# Lecture Notes: Binder Mutations at a CBS Domain Surface

The target was a bacterial CBS domain-containing protein; the sequence may cover only one domain of it. CBS domains usually occur in pairs, and many of them bind adenosine-containing ligands.

Target sequence: MAIARDLLKSKRQDFIVSVPPYATVLEAIKVMADNNVGALLVMQDGKIAGIISERDIVRKVDLLGKISATALVREIMTEKVLYVNASQPIQECMALMTEKRIRHLPVLDGEQLLGVISIGDVLRDAIDEREFIISQLEHYIRAGG

Starting binder, a 70-residue minibinder: QLPDIEDVAEFFMLLSDLPFPLVSKEGQKLLKRAKAFVDAYDNGDDAAFTEEDFDQFERDVDRFLRRVRQ

Backbone model:
């Protein structure tokens, strides 16, 4: 059974992309673009203060009457950050993400932050696993057995 | 405008609860269509699919599930 740790290993990401809560939203957008990610952890004093995503920016900047060049990450970030343990099965990660409509989950091993998985990462892995199982069943049937 | 990726995931979870029906040609085509939505989402390719493409996928999944669950 594939677990969150396995998915992080397949991404081969050696660093965690983050910004401080006092960064501007525009700075966060630039970091997301430069690293080709849809969300960033917001880190302060070595701790997770929140998570900021493209979804947060699209939804909250206009709603709160803000401008990305001057608005701060802490003003629009999600402060209630749900996370999963590194041993969490991928199917349970997907269920949590869909139920709570969360697109990014920090993955922890005890107190150690290992990285962030996205709903795209999770869903692709789950679909690929099903396609592989089906192809093995088809091969077995056609081979007589 | 692409549908929410969470909706694609929900439909995939419904499909994956029925692994034997997914061996069929119809089931396999639905899985490939779901993967294509995920690929478009990951690549930020808003032009890959229309809202009608997702609406048709939703209807096809619903029809498939009704057939296999009767």

The site on the target was built mostly from helices, with two loops beside them. Its greasy part included Met94, Ile119, Leu123, Ala126, Ile127, Ile134 and Leu137. Around this lay basic residues (Arg55, Arg101, Arg103, Arg124, Arg130) and acidic ones (Glu54, Asp128, Glu131, Glu138). The binder faced it mainly with helices 1 and 3, with helix 2 reaching the target's Ile134.

In the starting design, the binder's Ile5, Phe12 and Val38 covered greasy target residues. Its Asp4, Glu6 and Asp7 paired with target arginines, and its Lys35 paired with the target's Asp128 and Glu131.

No structure or outcome here was measured: every verdict on binding is a computed prediction, resting on how a modelled interface scored. In each trial, mutations were made to the incumbent, the best design so far, which was at first the starting design.

## Trial 1: Glu10Lys/Leu31Val/Lys32Arg/Lys35Ile

Three of these mutations were in helix 3 and one, Glu10Lys, in helix 1. In the incumbent, the binder's Glu10 packed against the target's Thr98, while Leu31 and Lys32 made only marginal contacts. Lys35 lay along the target's Ile127 and formed salt bridges with Asp128 and Glu131.

The variant scored below the incumbent, which was kept. Ile35 still covered Ile127 but could not pair with the two acids, and that lost charge may have cost more than the new salt bridge from Arg32 to the target's Glu138 returned. Four changes came together, so none can be blamed alone.

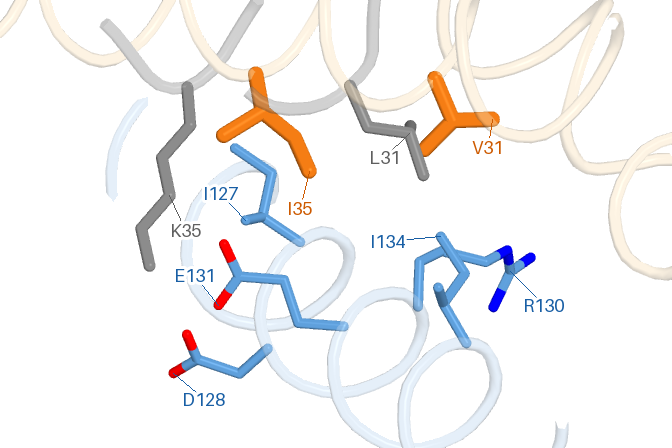
Close-up of Lys35Ile and Leu31Val, with the old side chains in gray, the new ones in orange, and the target's Ile127, Asp128, Arg130, Glu131 and Ile134 in blue. In every panel, a dashed line is a polar contact in that particular model; some don't hold up in repeat predictions, and the text doesn't count them.

## Trial 2: Asp4Gln/Leu22Ala

Asp4, in the loop before helix 1, formed salt bridges with the target's Arg101 and Arg103. Leu22, in helix 2, packed against the target's Ile134.

This variant was predicted to bind more weakly than the incumbent, which stayed in place. Gln4 kept only a hydrogen bond to Arg103, and Ala22 had no steady contact. A neutral side chain replaced a charged one beside two arginines, and a small one replaced a larger greasy one; either loss could have contributed.

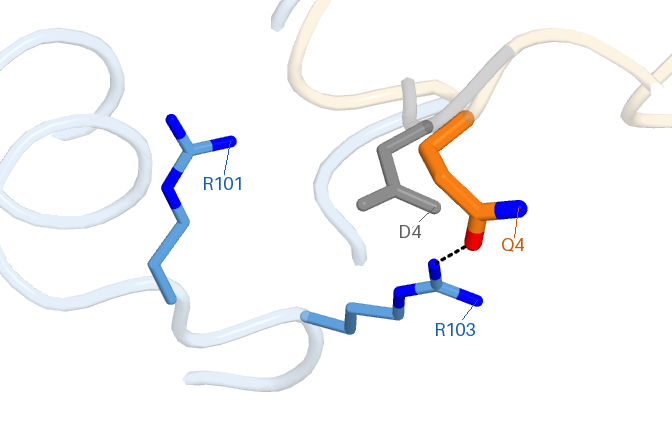
Close-up of Asp4Gln, with the target's Arg101 and Arg103.

## Trial 3: Asp4Pro/Lys35Arg/Asp42Met/Gly44Arg

Asp4 and Lys35 had the salt bridges already described. Asp42, near the end of helix 3, paired with the target's Arg124, and Gly44, in the loop that follows, touched nothing.

The variant scored far above the incumbent and replaced it. Pro4 lost contact with the target, while Arg35 kept the pairings of Lys35. Met42 packed on the target's Gly120 and Arg124. Arg44 formed a salt bridge with Glu54 and hydrogen bonds to Asn36 and the backbone of Val37. That new cluster around a previously unused acid is a plausible source of the gain, though the trial did not separate the four mutations.

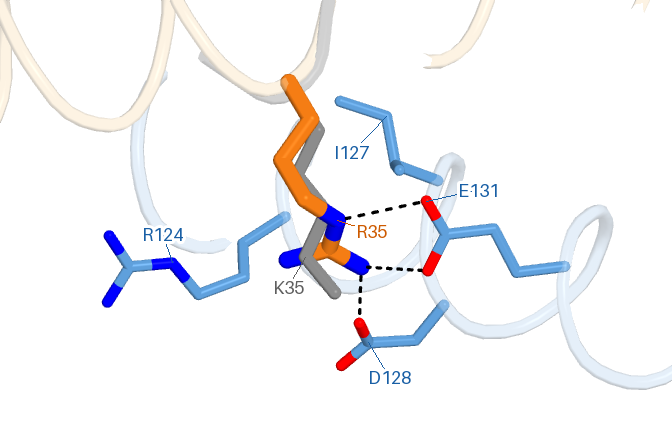
Close-up of Lys35Arg, with the target's Arg124, Ile127, Asp128 and Glu131.

## Trial 4: Val8Tyr/Leu31Lys

In the new incumbent, Val8 of helix 1 packed against the target's Leu123. Leu31 of helix 3 now lay against Ile127, Arg130 and Glu131.

The pair was predicted to be strongly harmful, and the incumbent stood. The model did not settle on a trustworthy placement, so no new contacts can be read. Tyrosine is much bulkier than valine, and Lys31 would bring positive charge near the target's Arg130; either might have disturbed the fit.

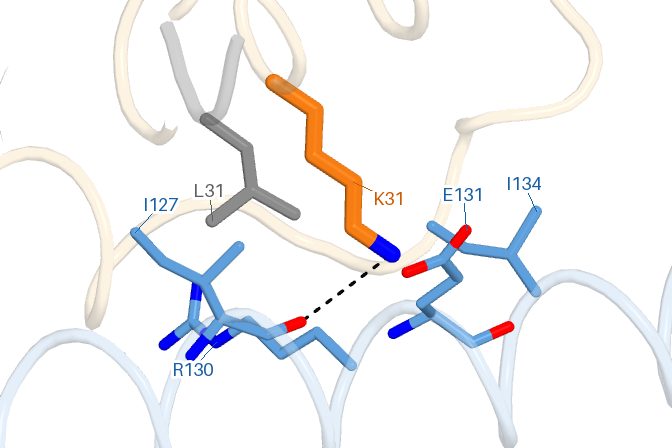
Close-up of Leu31Lys, with the target's Ile127, Arg130, Glu131 and Ile134.

## Trial 5: Val23Glu/Ala34Ile

Val23, in helix 2, packed against the target's Leu137. Ala34, in helix 3, made only slight contact with Ile127.

Predicted binding was far weaker, and the incumbent was retained. Here too the modelled placement was too uncertain to give contacts. One likely problem is the charge of Glu23 facing a greasy leucine, but the added bulk of Ile34 was not tested separately.

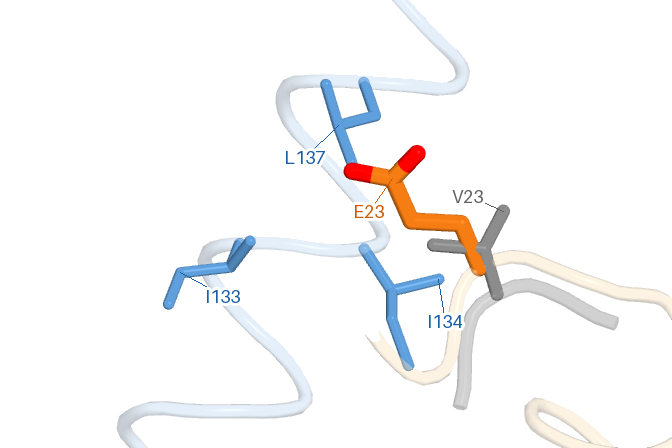
Close-up of Val23Glu, with the variant laid onto the earlier design's pose, and the target's Ile133, Ile134 and Leu137.

## Trial 6: Phe20Asp/Arg35Lys/Met42Asp/Arg44Gly

Three of these mutations restored residues of the starting design. In the incumbent, Arg35 paired with the target's Asp128 and Glu131, Met42 packed on Gly120 and Arg124, and Arg44 held Glu54, Asn36 and Val37. Phe20, in helix 2, packed on Leu137.

The variant scored far below the incumbent, which was kept. Lys35 still made both salt bridges, and Asp42 regained its pairing with Arg124. Gly44 and Asp20, however, touched nothing. The result fits a useful role for Arg44, but the loss of greasy Phe20 is an equally reasonable explanation.

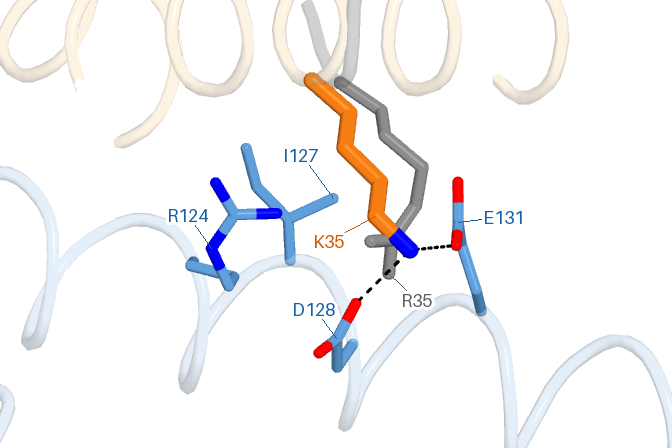
Close-up of Arg35Lys, with the target's Arg124, Ile127, Asp128 and Glu131.

## Trial 7: Phe12Tyr/Met13Ile

These neighbors sat in helix 1. Phe12 packed against the target's Met94, Ala126, Ile127 and Arg130, and Met13 against Met94 and Ala95.

The double mutant was predicted to bind far more weakly, so the incumbent did not change. Yet Tyr12 kept all the old contacts, added Leu123, and gained a side-chain hydrogen bond to the backbone of Ala126. Ile13 still met Met94 but exchanged Ala95 for Thr98. The contacts do not explain so large a fall.

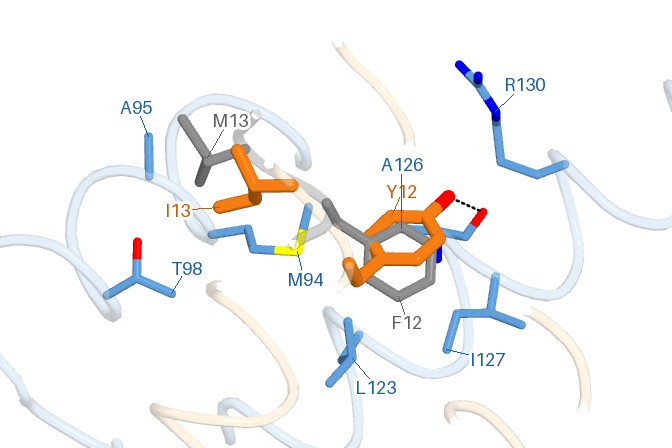
Close-up of Phe12Tyr and Met13Ile, with the target's Met94, Ala95, Thr98, Leu123, Ala126, Ile127 and Arg130.

## Trial 8: Glu6Arg/Leu22Ile

Glu6, in helix 1, formed salt bridges with the target's Arg55 and Arg103 and packed on Arg101. Leu22 packed on Arg130 and Ile134.

The variant scored below the incumbent, which remained. Ile22 preserved the contacts of Leu22, whereas Arg6 placed a positive charge close to three target arginines. Repulsion there is the likelier cause, although the binder's Gln28 also lost its hydrogen bond to the target's Glu138.

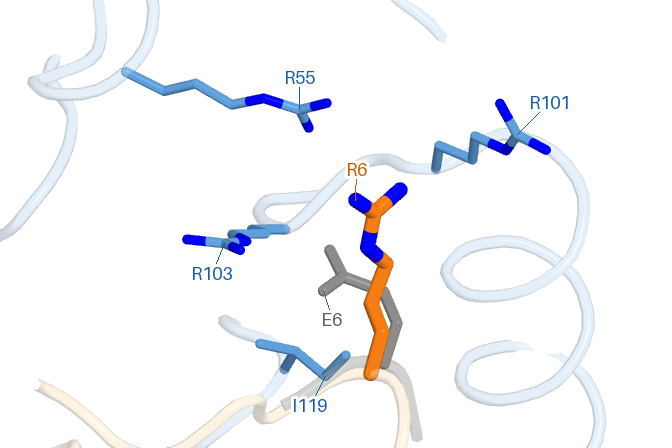
Close-up of Glu6Arg, with the target's Arg55, Arg101, Arg103 and Ile119.

## Trial 9: Glu10Arg/Phe11Leu

Both residues were in helix 1, and in the incumbent neither had a steady contact with the target.

The pair was predicted to be helpful: the variant scored above the incumbent and took its place. Arg10 only grazed the target's Thr98, and Leu11 still touched nothing. Elsewhere, the binder's Ser16 gained packing on Arg130 and a hydrogen bond to it from its own backbone, while Val8 and Phe20 lost contacts. These mixed shifts do not clearly explain the gain, and neither mutation can be credited separately.

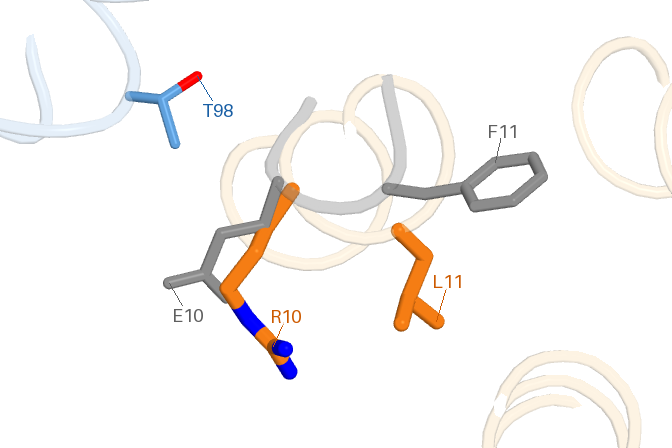
Close-up of Glu10Arg and Phe11Leu, with the target's Thr98.

## Trial 10: Asp46Glu/Val68Ala

Asp46 lay in the loop after helix 3 and Val68 in helix 4. Neither contacted the target.

The mutations were predicted to be harmless, scoring about level with the incumbent, which was kept. Glu46 and Ala68 made no contacts either. Small changes away from the interface would be expected to matter little.

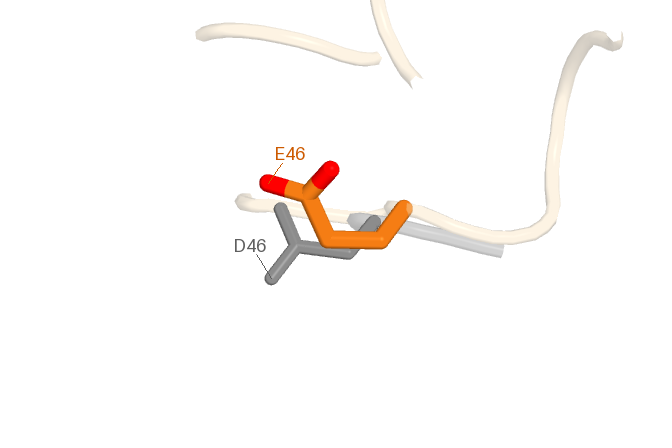
Close-up of Asp46Glu, with no target residue close enough to be drawn.

## Trial 11: Glu6Met/Met13Glu/Val23Asn/Val38Thr

Glu6 now paired with the target's Arg55, Arg101 and Arg103. Met13 packed on Met94, Ala95 and Thr98, Val23 on Leu137 and Glu138, and Val38, in helix 3, on Leu123 and Ile127.

Predicted binding dropped sharply, and the incumbent survived. The binder shifted in its modelled placement, and Met6, Glu13 and Asn23 all lost steady contact. Thr38 kept its neighbors and added Arg124. The likely theme is mismatched polarity: a greasy residue among arginines, and polar ones on greasy ground. The separate contributions remain unknown.

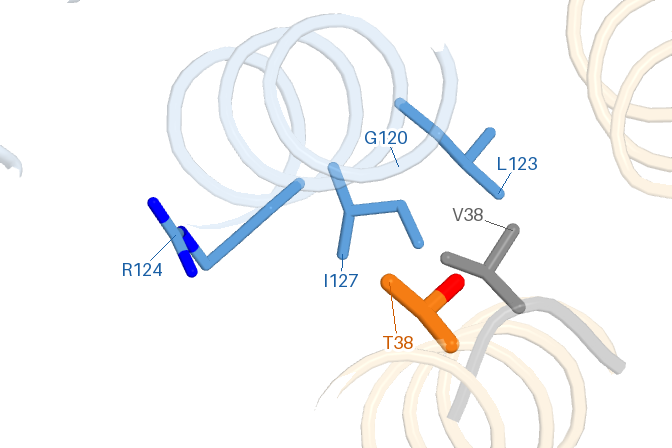
Close-up of Val38Thr, with the target's Gly120, Leu123, Arg124 and Ile127.

## Trial 12: Ile5Tyr/Tyr41Glu

Ile5, at the start of helix 1, packed on the target's Arg103, Ile119 and Leu123. Tyr41, in helix 3, also packed on Ile119.

The variant scored far below the incumbent, which was retained. Tyr5 held on to Ile119 and Leu123 and reached Gly120, but lost Arg103. Glu41 had no steady contact, perhaps because a charged side chain suits greasy Ile119 poorly. The binder's Glu6 also lost its salt bridge with Arg55, so the damage was not confined to one spot.

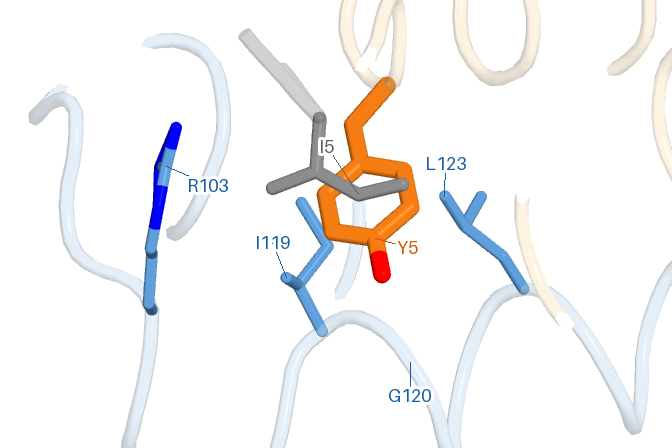
Close-up of Ile5Tyr, with the target's Arg103, Ile119, Gly120 and Leu123.

## Trial 13: Ser16Gly/Arg35Val

Ser16, near the end of helix 1, packed on the target's Arg130 and bonded to it through its own backbone. Arg35 covered Ile127 and paired with Asp128 and Glu131, despite lying near the like-charged Arg124.

The pair was predicted to be very harmful, leaving the incumbent in place. Gly16 kept the backbone hydrogen bond but not the packing. Val35 still covered Ile127, but both salt bridges were gone, and this loss of charge beside two acids is a probable contributor.

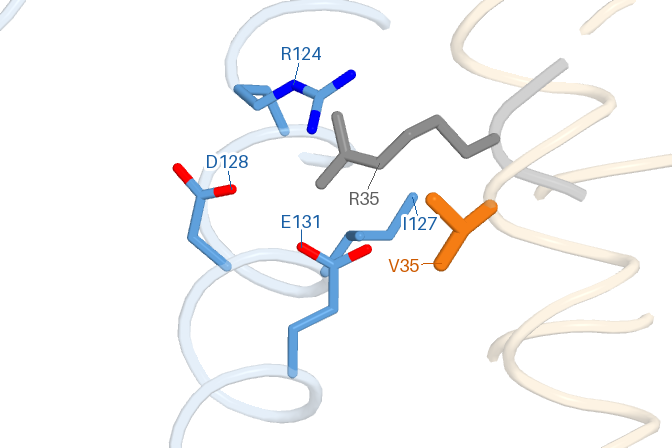
Close-up of Arg35Val, with the target's Arg124, Ile127, Asp128 and Glu131.

## Trial 14: Glu6Lys/Met13His/Gln28His/Arg35Tyr

Glu6, Met13 and Arg35 had the roles already described. Gln28, in helix 3, packed on the target's Ile134 and hydrogen-bonded to Glu138.

Predicted binding was much weaker, and the incumbent was unchanged. The modelled placement was not reliable enough to show what the new residues did. Charge offers one reason: Lys6 would face arginines, and Tyr35 could not form a salt bridge with Asp128 or Glu131.

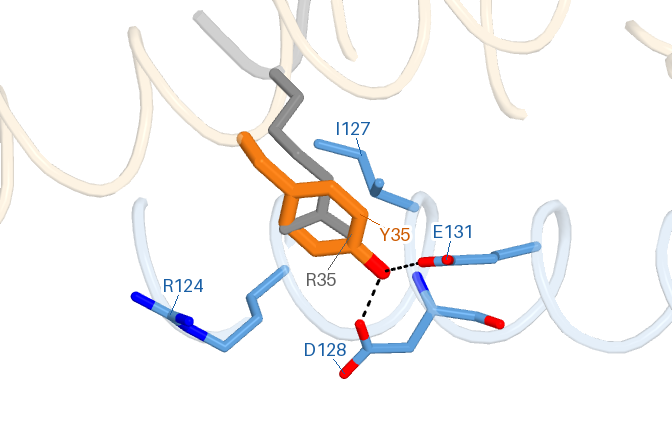
Close-up of Arg35Tyr, with the target's Arg124, Ile127, Asp128 and Glu131.

## Trial 15: Ser16Ile/Leu31Lys/Arg35Asn/Arg44Phe

Ser16 and Leu31 both packed on the target's Arg130, with Leu31 also touching Ile127 and Glu131. Arg35 paired with Asp128 and Glu131, and Arg44 with Glu54.

This combination scored far below the incumbent, which stayed. Once more, the model gave no dependable placement. Asn35 and Phe44 both removed positive charge from beside target acids, which may have weakened the interface, but four changes at once prevent a firmer reading.

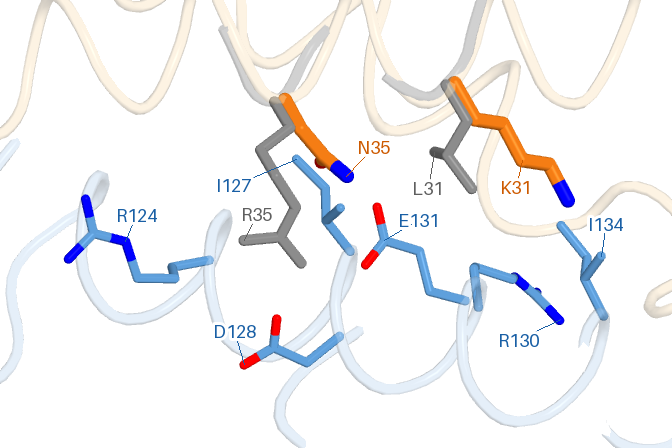
Close-up of Arg35Asn and Leu31Lys, with the variant laid onto the earlier design's pose, and the target's Arg124, Ile127, Asp128, Arg130, Glu131 and Ile134.

## Trial 16: Ala9Gly/Ser16Ala

Ala9, in helix 1, packed on the target's Leu123. Ser16 had its packing and backbone hydrogen bond with Arg130.

The pair was predicted to be harmless, with a score about equal to the incumbent's, and the incumbent was kept. Gly9 made only faint contact with Thr98 and Leu123. Ala16 retained both interactions with Arg130, which suggests that the serine hydroxyl was not essential there.

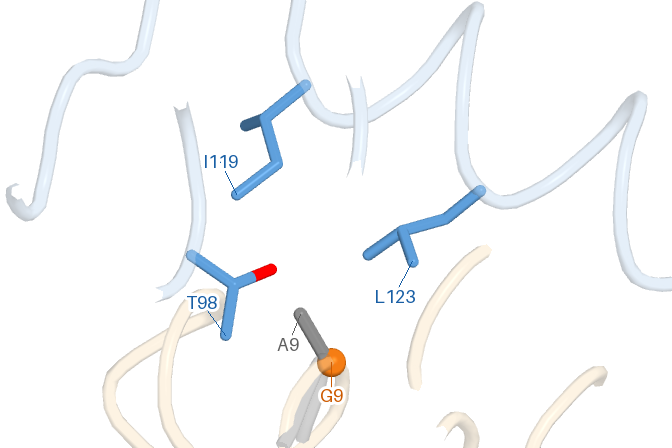
Close-up of Ala9Gly, with the target's Thr98, Ile119 and Leu123.

## Trial 17: Lys32Arg/Glu51Pro

Lys32 was in helix 3 and Glu51 in helix 4. Neither had a steady contact with the target.

The variant's score was practically the same as the incumbent's, so no replacement was made. Arg32 and Pro51 did not touch the target either, which fits the flat result.

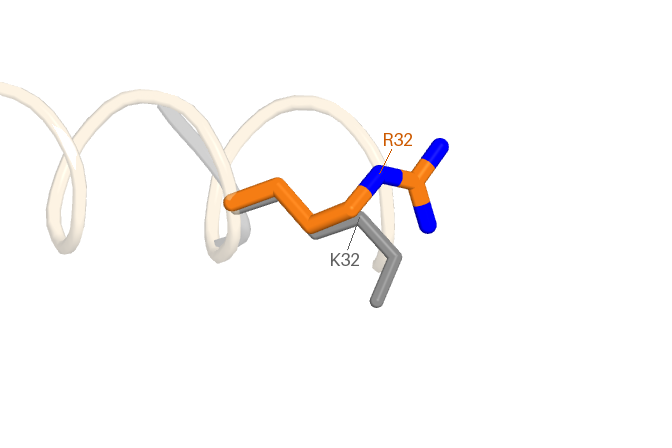
Close-up of Lys32Arg, with no target residue close enough to be drawn.

## The Final Design

The overall best was the design from Trial 9. It carried Asp4Pro, Glu10Arg, Phe11Leu, Lys35Arg, Asp42Met and Gly44Arg, and it scored far above the starting design. The model was confident of its interface, but whether it really binds is unknown.

Final binder: QLPPIEDVARLFMLLSDLPFPLVSKEGQKLLKRARAFVDAYMNRDDAAFTEEDFDQFERDVDRFLRRVRQ

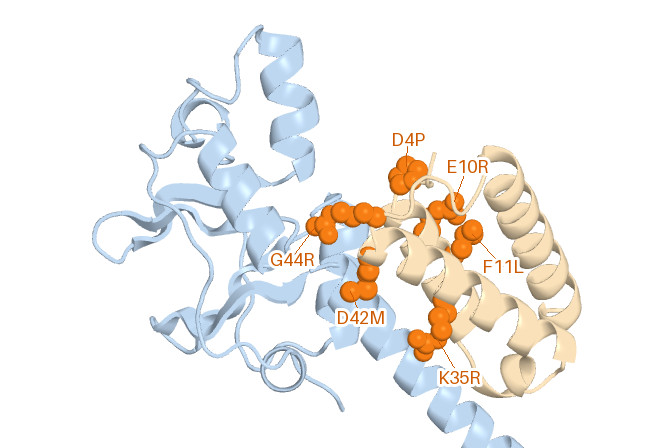
The whole final complex, with the target in pale blue, the binder in pale orange, and the side chains that differ from the start shown as orange spheres.

## What This Target Wants from a Binder

The predictions favor an acidic residue at binder position 6, facing the target's Arg55, Arg101 and Arg103. Arginine, methionine and lysine there all appeared in variants that scored lower, always alongside other mutations.

At position 35, they favor a long basic side chain that can cover Ile127 and pair with Asp128 and Glu131. Isoleucine, valine, tyrosine and asparagine all came in losing combinations. Lysine kept the contacts, so its comparison with arginine remains open. Arginine at 44, next to Glu54, and methionine at 42 arrived with the largest gain, and the variant that reversed both fell far back, though it also lost Phe20.

The greasy center appears to call for matching side chains: Ile5, Phe12, Met13, Leu31 and Val38 from helices 1 and 3, with Leu22 and Val23 from helix 2. Charge at 13, 23 or 31 is best avoided, since every variant carrying it scored far lower. Even mild changes at 12 and 13 came with a large predicted loss that the contacts leave unexplained.

Other positions look more forgiving. Glycine at 9 and alanine at 16 were tolerated together, as were the changes tested at 46, 51 and 68. Arg10 and Leu11 are worth keeping as a pair, although the reason for their benefit is unclear.